The target was a bacterial response regulator, or one domain of it, from a family of proteins that relay signals in two-component systems.

Target sequence: RMMDDSFNYSDQPLVLVVDDVPDNLELMSELLLDSYRVKVASTGINALRIAASDTPPDLILLDVMMPGMDGYEVCRALKQNPRTENIPVIFLT

Starting binder, an 80-residue minibinder: MIEKKFELKNPKYGNWEVELKAKELNEEFVEVELKAKNEEGEEYSFTFKEPKEYSEKDLKDNEEAATKKAQAILDLLLKR

Predicted complex (target, then binder):
């Protein structure tokens, strides 16, 4: 069934998956899509932009080992910004 | 050490008792372990590392964040 009053896809939490490896993004998206809305980011900079957007994620799955801005640096930036500081982060190690 | 226990209702997988523990690995990092047990007594666990101060913020100071983390971990564990 498509959307109706008993189930609404807009009620699913939004997860942002952050990983610089395309295969990892694809795998995580496949695992999550039946329970979550999913956005992906391949860089820390884009992750921060999406997290601070008008449609912020409810949760971030965040790879640690990324070139440039690594996962810990992304998390630090998220927690220092009042718009994003309360979004929970799970690190992928 | 941070420890939280709570009940979690998962839309797809039912009701769970969840325990999140964060134990120190060193001055900067903790290891977070989630243990979840459903009404049938099936038990699952998942472990990951994170910075200590962020674990305190998410697990100790923000119950909604801890619940969201547990929900996502459960969904990943059970999805396969």
């Amino acid at each position: 069934r498509m959307m109706d009053d008993s189930f609404n896809y807009s009620d699913q939490p939004l997860v942002l998956v952050v990983d610089d490896v395309p295969d990892n993004l694809e795998l995580m998206s496949e695992l999550l899509l039946d329970s979550y809305r999913v956005k992906v980011a391949s860089t820390g900079i884009n992750a921060l932009r999406i997290a601070a957007s008008d449609t912020p994620p409810d949760l971030i799955l965040l790879d640690v080992m990324m070139p440039g801005m690594d996962g810990y640096e992304v998390c630090r930036a998220l927690k220092q910004n009042p718009r994003t500081e309360n979004i929970p982060v799970i690190f992928l190690t | 050490m941070i420890e939280k226990k709570f009940e979690l209702k998962n839309p797809k997988y039912g009701n769970w008792e969840v325990e999140l523990k964060a134990k120190e690995l060193n001055e900067e990092f903790v290891e977070v372990e989630l243990k979840a047990k459903n009404e049938e007594g099936e038990e699952y666990s998942f472990t990951f590392k994170e910075p200590k101060e962020y674990s305190e913020k998410d697990l100790k100071d923000n119950e909604e964040a801890a619940t969201k983390k547990a929900q996502a971990i459960l969904d990943l564990l059970l999805k396969r």

The target site centered on a hydrophobic strand surface formed by L59, L61, I90 and F91, with loop residue P88 beside it. Helices supplied M28, L31 and L32 on one side and Y72, C75, R76 and K79 on the other, while loops added D34, Y36 and E85. All structures and binding effects described here, however plausible, were computed rather than measured.

## Mutant 1: A65P

A65P made the binder less likely to bind, by the model. A65, in the binder's second helix, had rested against target P88, and the mutant yielded no reliable bound structure. Proline lacks a backbone NH and may have distorted the helix. The starting design was retained.

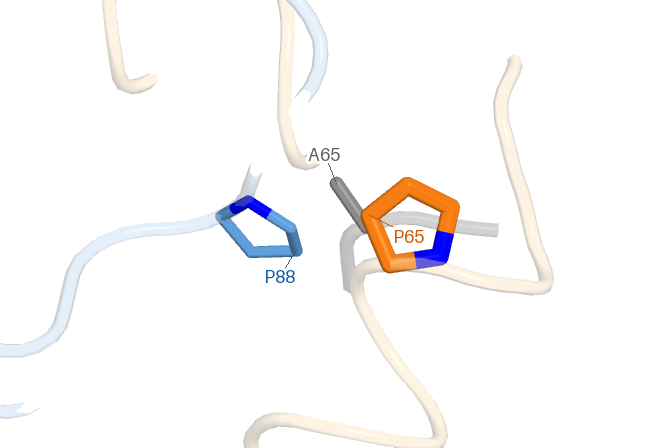
A65P is shown near target P88, with the old side chain gray, the new one orange and target residues blue. Dashes in these pictures mark polar contacts in a single prediction; only those that persist from model to model count as bonds in the text.

## Mutant 2: K57R and N62K

Together, K57R and N62K were computed to be unfavorable and were dropped. K57, in the binder's first helix, had lain against target K79 and formed a salt bridge with target E85, while binder loop residue N62 grazed target N86. The mutant could not be placed with confidence, and neither mutation could be blamed individually.

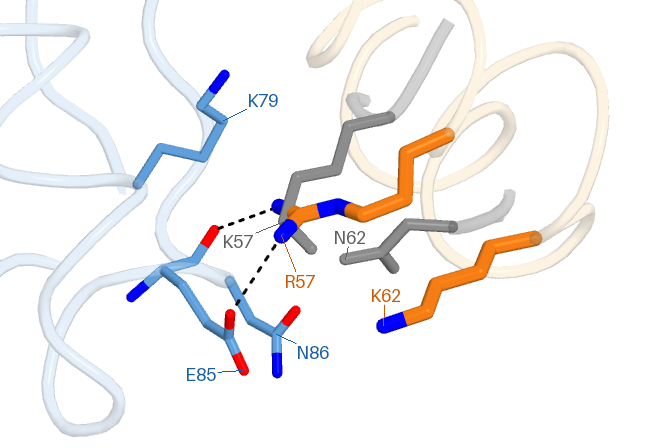
K57R and N62K are shown with target K79, E85 and N86.

## Mutant 3: K49E

The charge reversal K49E was inferior by the score and was discarded. K49, on the binder's fourth strand, had only brushed target Y72 and F91. Such light contact did not explain why the modelled complex became uncertain.

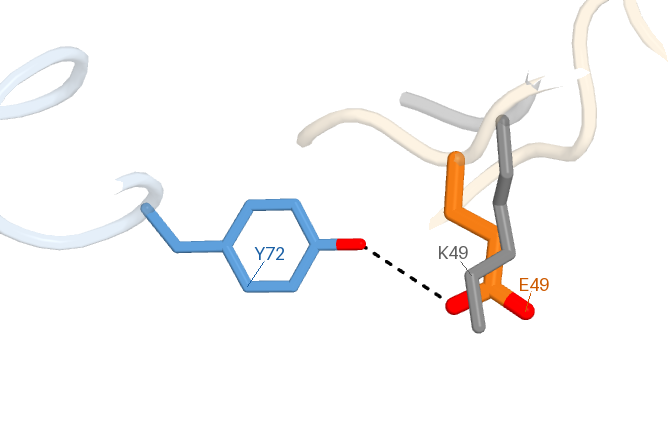
K49E is shown beside target Y72.

## Mutant 4: L76Q

With L76Q, binding became less likely, by the model, and no dependable complex emerged. L76, in the binder's second helix, had nestled against target M28 and L32. A polar amide probably suited this oily patch poorly, so leucine stayed.

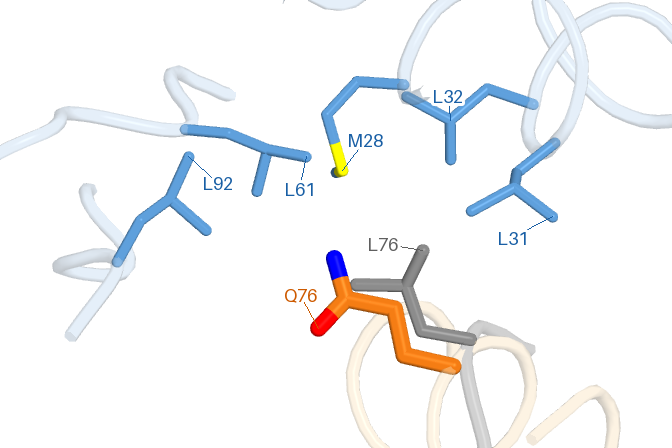
L76Q is shown among target M28, L31, L32, L61 and L92.

## Mutant 5: K69I

K69I was computed to be favorable and became the best design so far. In the binder's second helix, K69 had lain across target P88 and I90 and hydrogen-bonded to the backbone of target V89. Isoleucine gave up the bond but kept the packing, and binder F48 also reached target I90. Its branched shape may have fitted this surface while avoiding the cost of burying a charge.

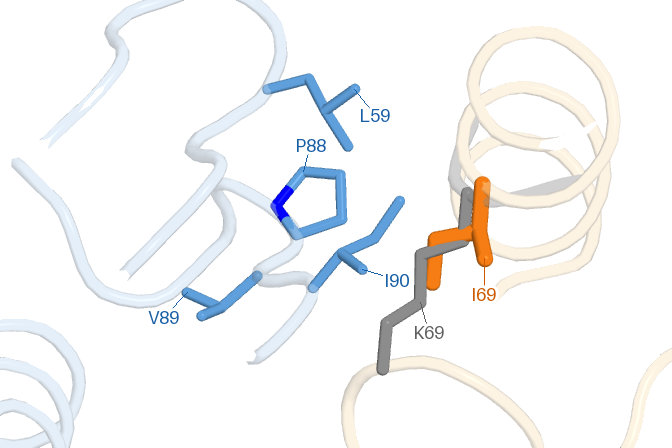
K69I is shown with target L59, P88, V89 and I90.

## Mutant 6: A72V

Adding A72V gave a design that was superior by the score, and it was carried forward. Valine preserved this second-helix position's backbone hydrogen bond to target Y36, and its side chain packed against target Y36, L59, L61 and I90. The extra methyl groups apparently filled hydrophobic space that alanine had left open.

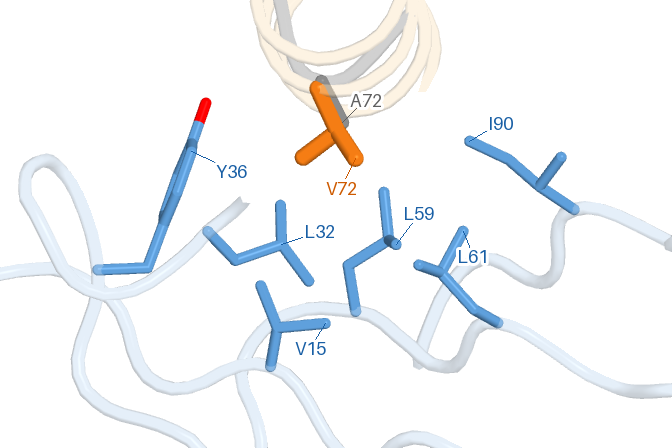
A72V is shown among target V15, L32, Y36, L59, L61 and I90.

## Mutant 7: D75Q

By the model, the D75Q mutant was less likely to bind, and it was set aside. D75, in the binder's second helix, had packed against and hydrogen-bonded to target Y36. Glutamine traded that bond for bonds to target D34, S35 and the L31 backbone. Across the interface, binder F48 and E50 lost target F91, and binder P51 lost target Y72. The longer side chain may have shifted the whole binder.

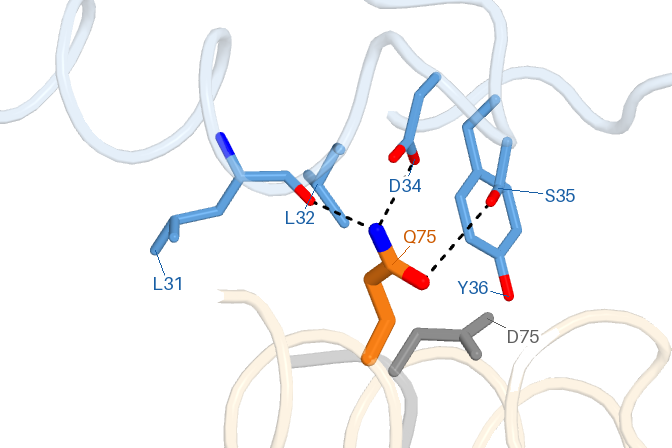
D75Q is shown with target L31, L32, D34, S35 and Y36.

## Mutant 8: F48N

F48N left the score about the same and was not adopted. On the binder's fourth strand, phenylalanine had covered target I90 and F91. Asparagine instead hydrogen-bonded to target T93 and the F91 backbone, perhaps compensating for the lost packing.

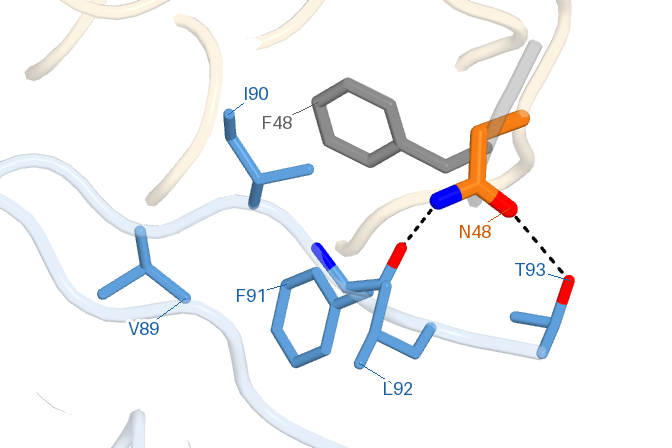
F48N is shown along target V89, I90, F91, L92 and T93.

## Mutant 9: K79N

The mutation K79N was computed to be neutral and was not kept. This loop residue near the binder's end still touched target L31 but lost its salt bridge with target D34. Ion pairs at an interface's edge compete with water, which may explain the indifference.

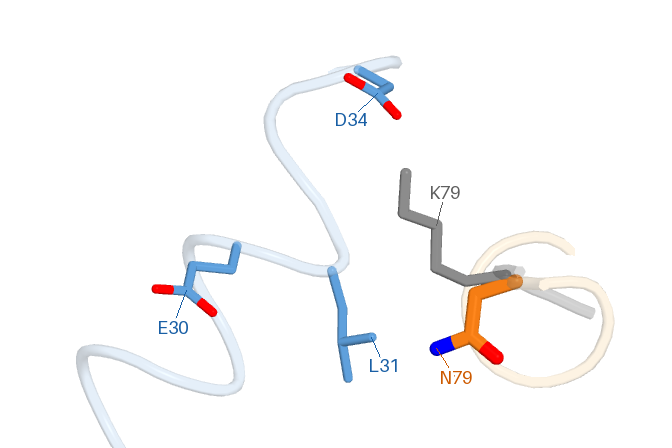
Binder K79N is shown near target E30, L31 and D34.

## Mutant 10: D58Q

With D58Q, the binder was about as likely to bind, by the model, so aspartate remained. This first-helix position exchanged a salt bridge with target K79 for packing on target P88 and a hydrogen bond to the target V89 backbone. The exchange appeared to be an even one.

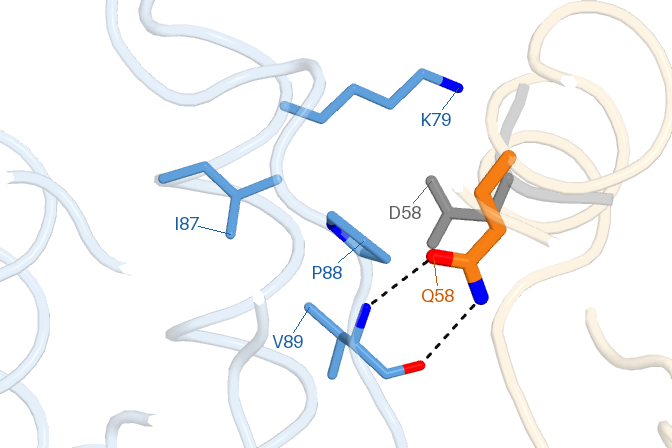
Binder D58Q is shown with target K79, I87, P88 and V89.

## Mutant 11: F29I

F29I proved inferior by the score and was rejected. F29, on the binder's third strand, had leaned on target Y72, and isoleucine touched both Y72 and target F91. Binder E28 gained a salt bridge with target R76, but binder F48 and E50 left F91, and binder P51 left Y72. The aromatic ring may have held this region in a better arrangement.

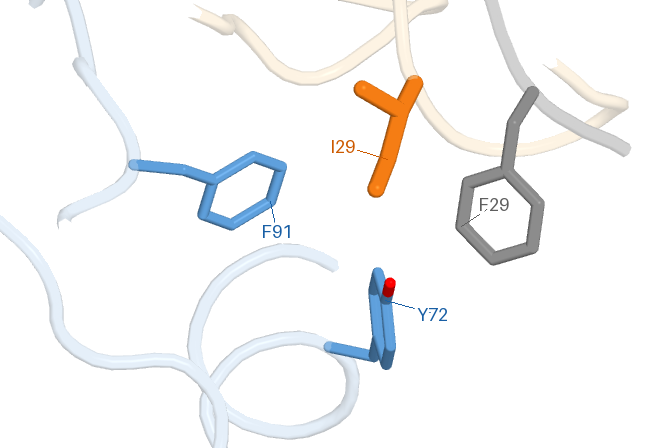
F29I is shown beside target Y72 and F91.

## Mutant 12: Q71N

Shortening a second-helix side chain through Q71N was computed to be unfavorable, and glutamine was retained. Q71 had skimmed target Y36, whereas N71 made a backbone hydrogen bond to it. Binder F48, E50 and P51 lost the same contacts as with D75Q and F29I, although the local change did not explain why.

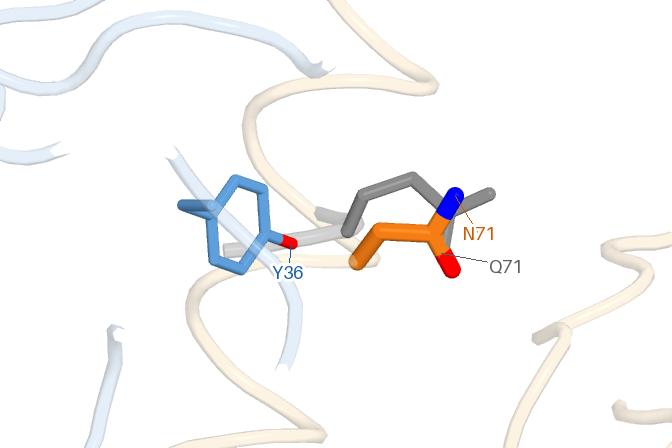
Q71N is shown next to target Y36.

## Mutant 13: A65G and L76M

The second-helix pair A65G and L76M made binding more likely, by the model, and became the best design so far. Glycine largely withdrew from target P88, while methionine kept leucine's contacts with target M28, L32 and L61 but released target L31. Binder D58 settled against P88, and binder N62 hydrogen-bonded to the target N86 backbone. Glycine may have allowed a closer approach, or flexible methionine a better fit, but their contributions could not be separated.

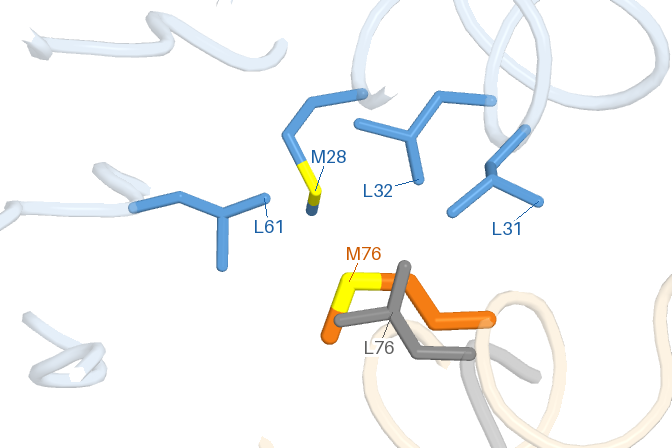
L76M is shown among target M28, L31, L32 and L61.

## Mutant 14: D75N

D75N made little difference to the score and was not carried forward. Asparagine kept both the packing and the hydrogen bond with target Y36. Taken with D75Q, this suggested that side-chain length mattered more than charge at this binder position.

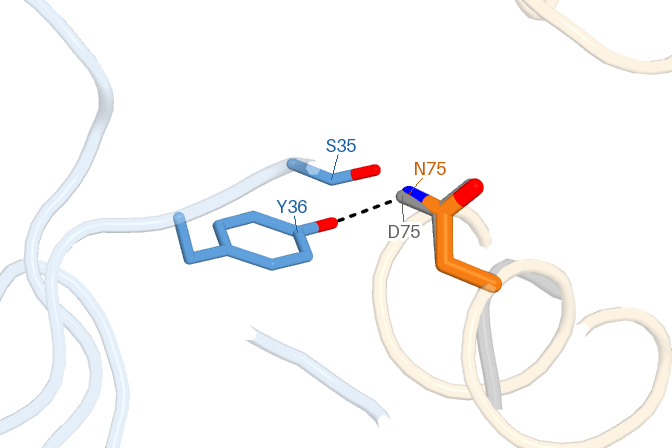
D75N is shown with target S35 and Y36.

## Mutant 15: F29L and K68V

Combining F29L with K68V was inferior by the score, and neither was kept. Like isoleucine before it, binder L29 touched target Y72 and F91 while binder F48, E50 and P51 lost contacts there. In the second helix, valine met target L59 where lysine had met target P88. The resemblance to F29I pointed to the missing ring, but K68V could also have contributed.

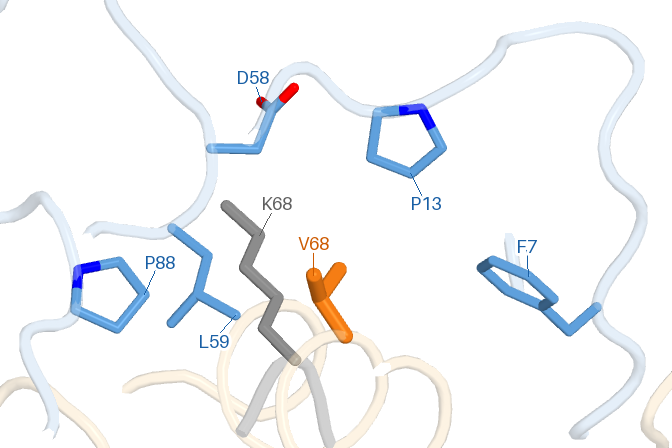
K68V is shown with target F7, P13, D58, L59 and P88.

## Mutant 16: K9R

By the model, K9R left the likelihood of binding essentially unchanged, and lysine stayed. Neither side chain at this position on the binder's first strand made lasting contact with the target.

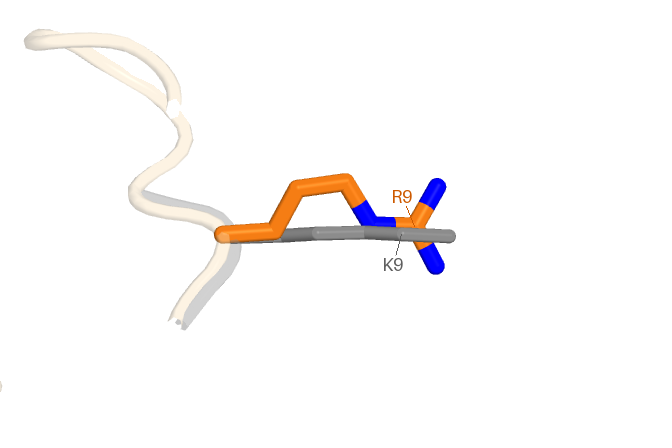
K9R is shown with no target residue close enough to be drawn.

## Mutant 17: K12L

K12L was computed to be neutral and was passed over. K12, in a binder loop, had formed a salt bridge with target D34, whereas leucine merely grazed target S35. As with K79N, an individual ion pair to D34 appeared dispensable.

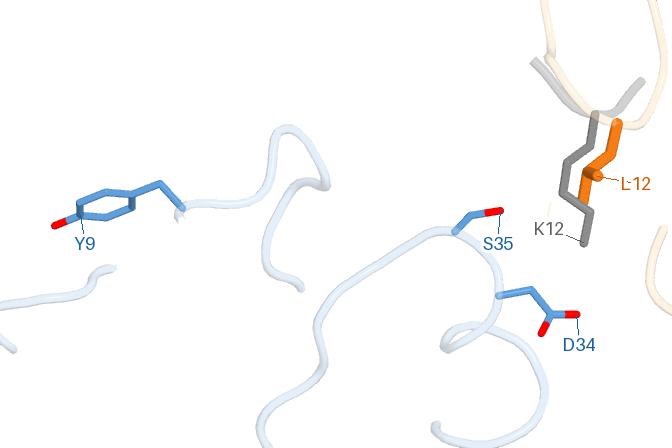
K12L is shown near target Y9, D34 and S35.

## Mutant 18: I69L

The I69L mutant was less likely to bind, by the model, so isoleucine was retained. Leucine kept target I90 but lost target P88, as did binder D58 and K68. Binder D58 also lost a hydrogen bond to the target V89 backbone. Because these isomers are similarly hydrophobic, branching close to the backbone was probably what suited this position.

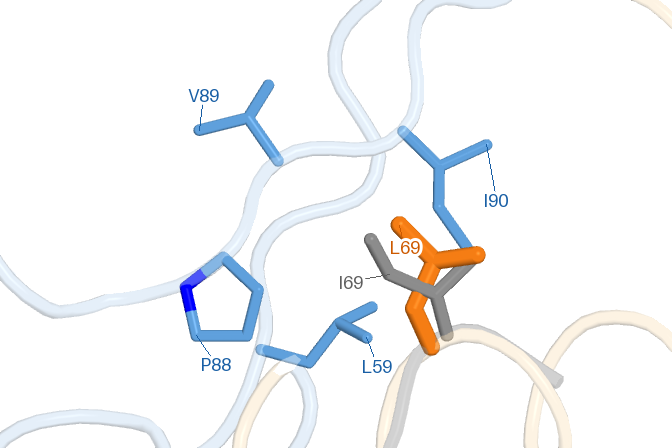
I69L is shown with target L59, P88, V89 and I90.

## Mutant 19: Y54F

Y54F was far superior by the score and was adopted. In the binder's first helix, tyrosine had packed against target C75, R76 and K79. Phenylalanine kept these contacts and added target Y72 and F91, while binder E53 gained a salt bridge with target R76. Removing the hydroxyl probably let the ring settle deeper without burying a polar group.

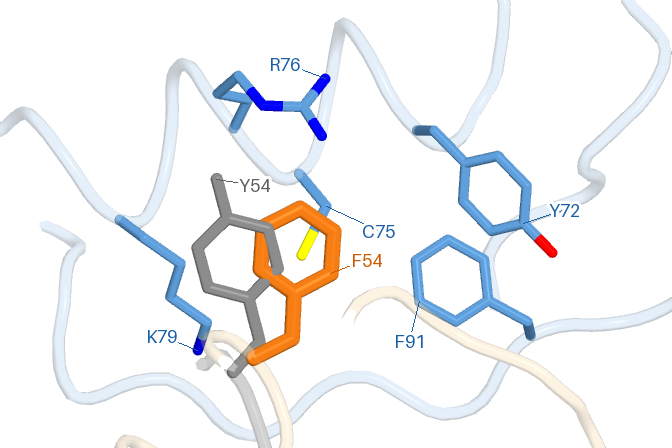
Y54F is shown among target Y72, C75, R76, K79 and F91.

## The resulting design

The best design overall carried Y54F, A65G, K69I, A72V and L76M. It was far more likely to bind than the starting design, by the model, and its interface was predicted with confidence.

Final sequence: MIEKKFELKNPKYGNWEVELKAKELNEEFVEVELKAKNEEGEEYSFTFKEPKEFSEKDLKDNEEGATKIAQVILDMLLKR

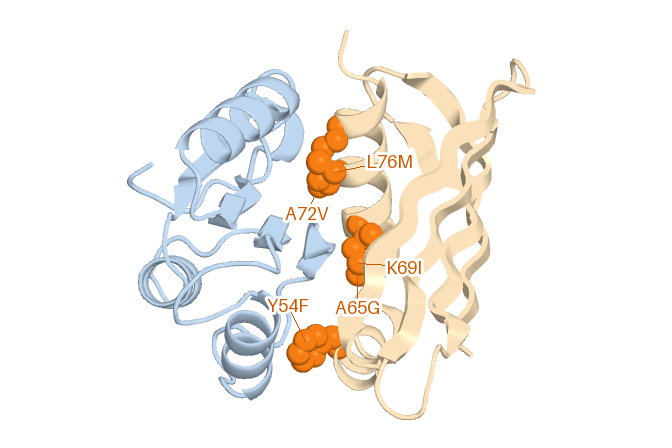
The whole final complex is shown with the target pale blue, the binder pale orange and side chains that differ from the start as orange spheres.

## What the target wanted

The predictions favored well-fitted hydrophobic side chains at the heart of the interface. These were phenylalanine at binder position 54 against target Y72, C75 and F91, isoleucine at 69 over target P88 and I90, and valine at 72 against target Y36, L59, L61 and I90. Binder position 76 suited a nonpolar side chain facing target M28 and L32, with methionine favored in combination with glycine at 65. The predictions also preferred phenylalanine at binder position 29 beside target Y72, and a short hydrogen-bonding residue at 75 for target Y36.

Individual salt bridges from binder positions 12, 58 and 79 could be given up at little predicted cost. The binder changes to avoid, by the model, were proline at 65, glutamine at 75 or 76, leucine at 69, glutamate at 49, asparagine at 71 and loss of the ring at 29, along with the K57R and N62K pair. New hydrogen bonds were not enough to improve predicted binding when the packing around target Y72 and F91 was disturbed.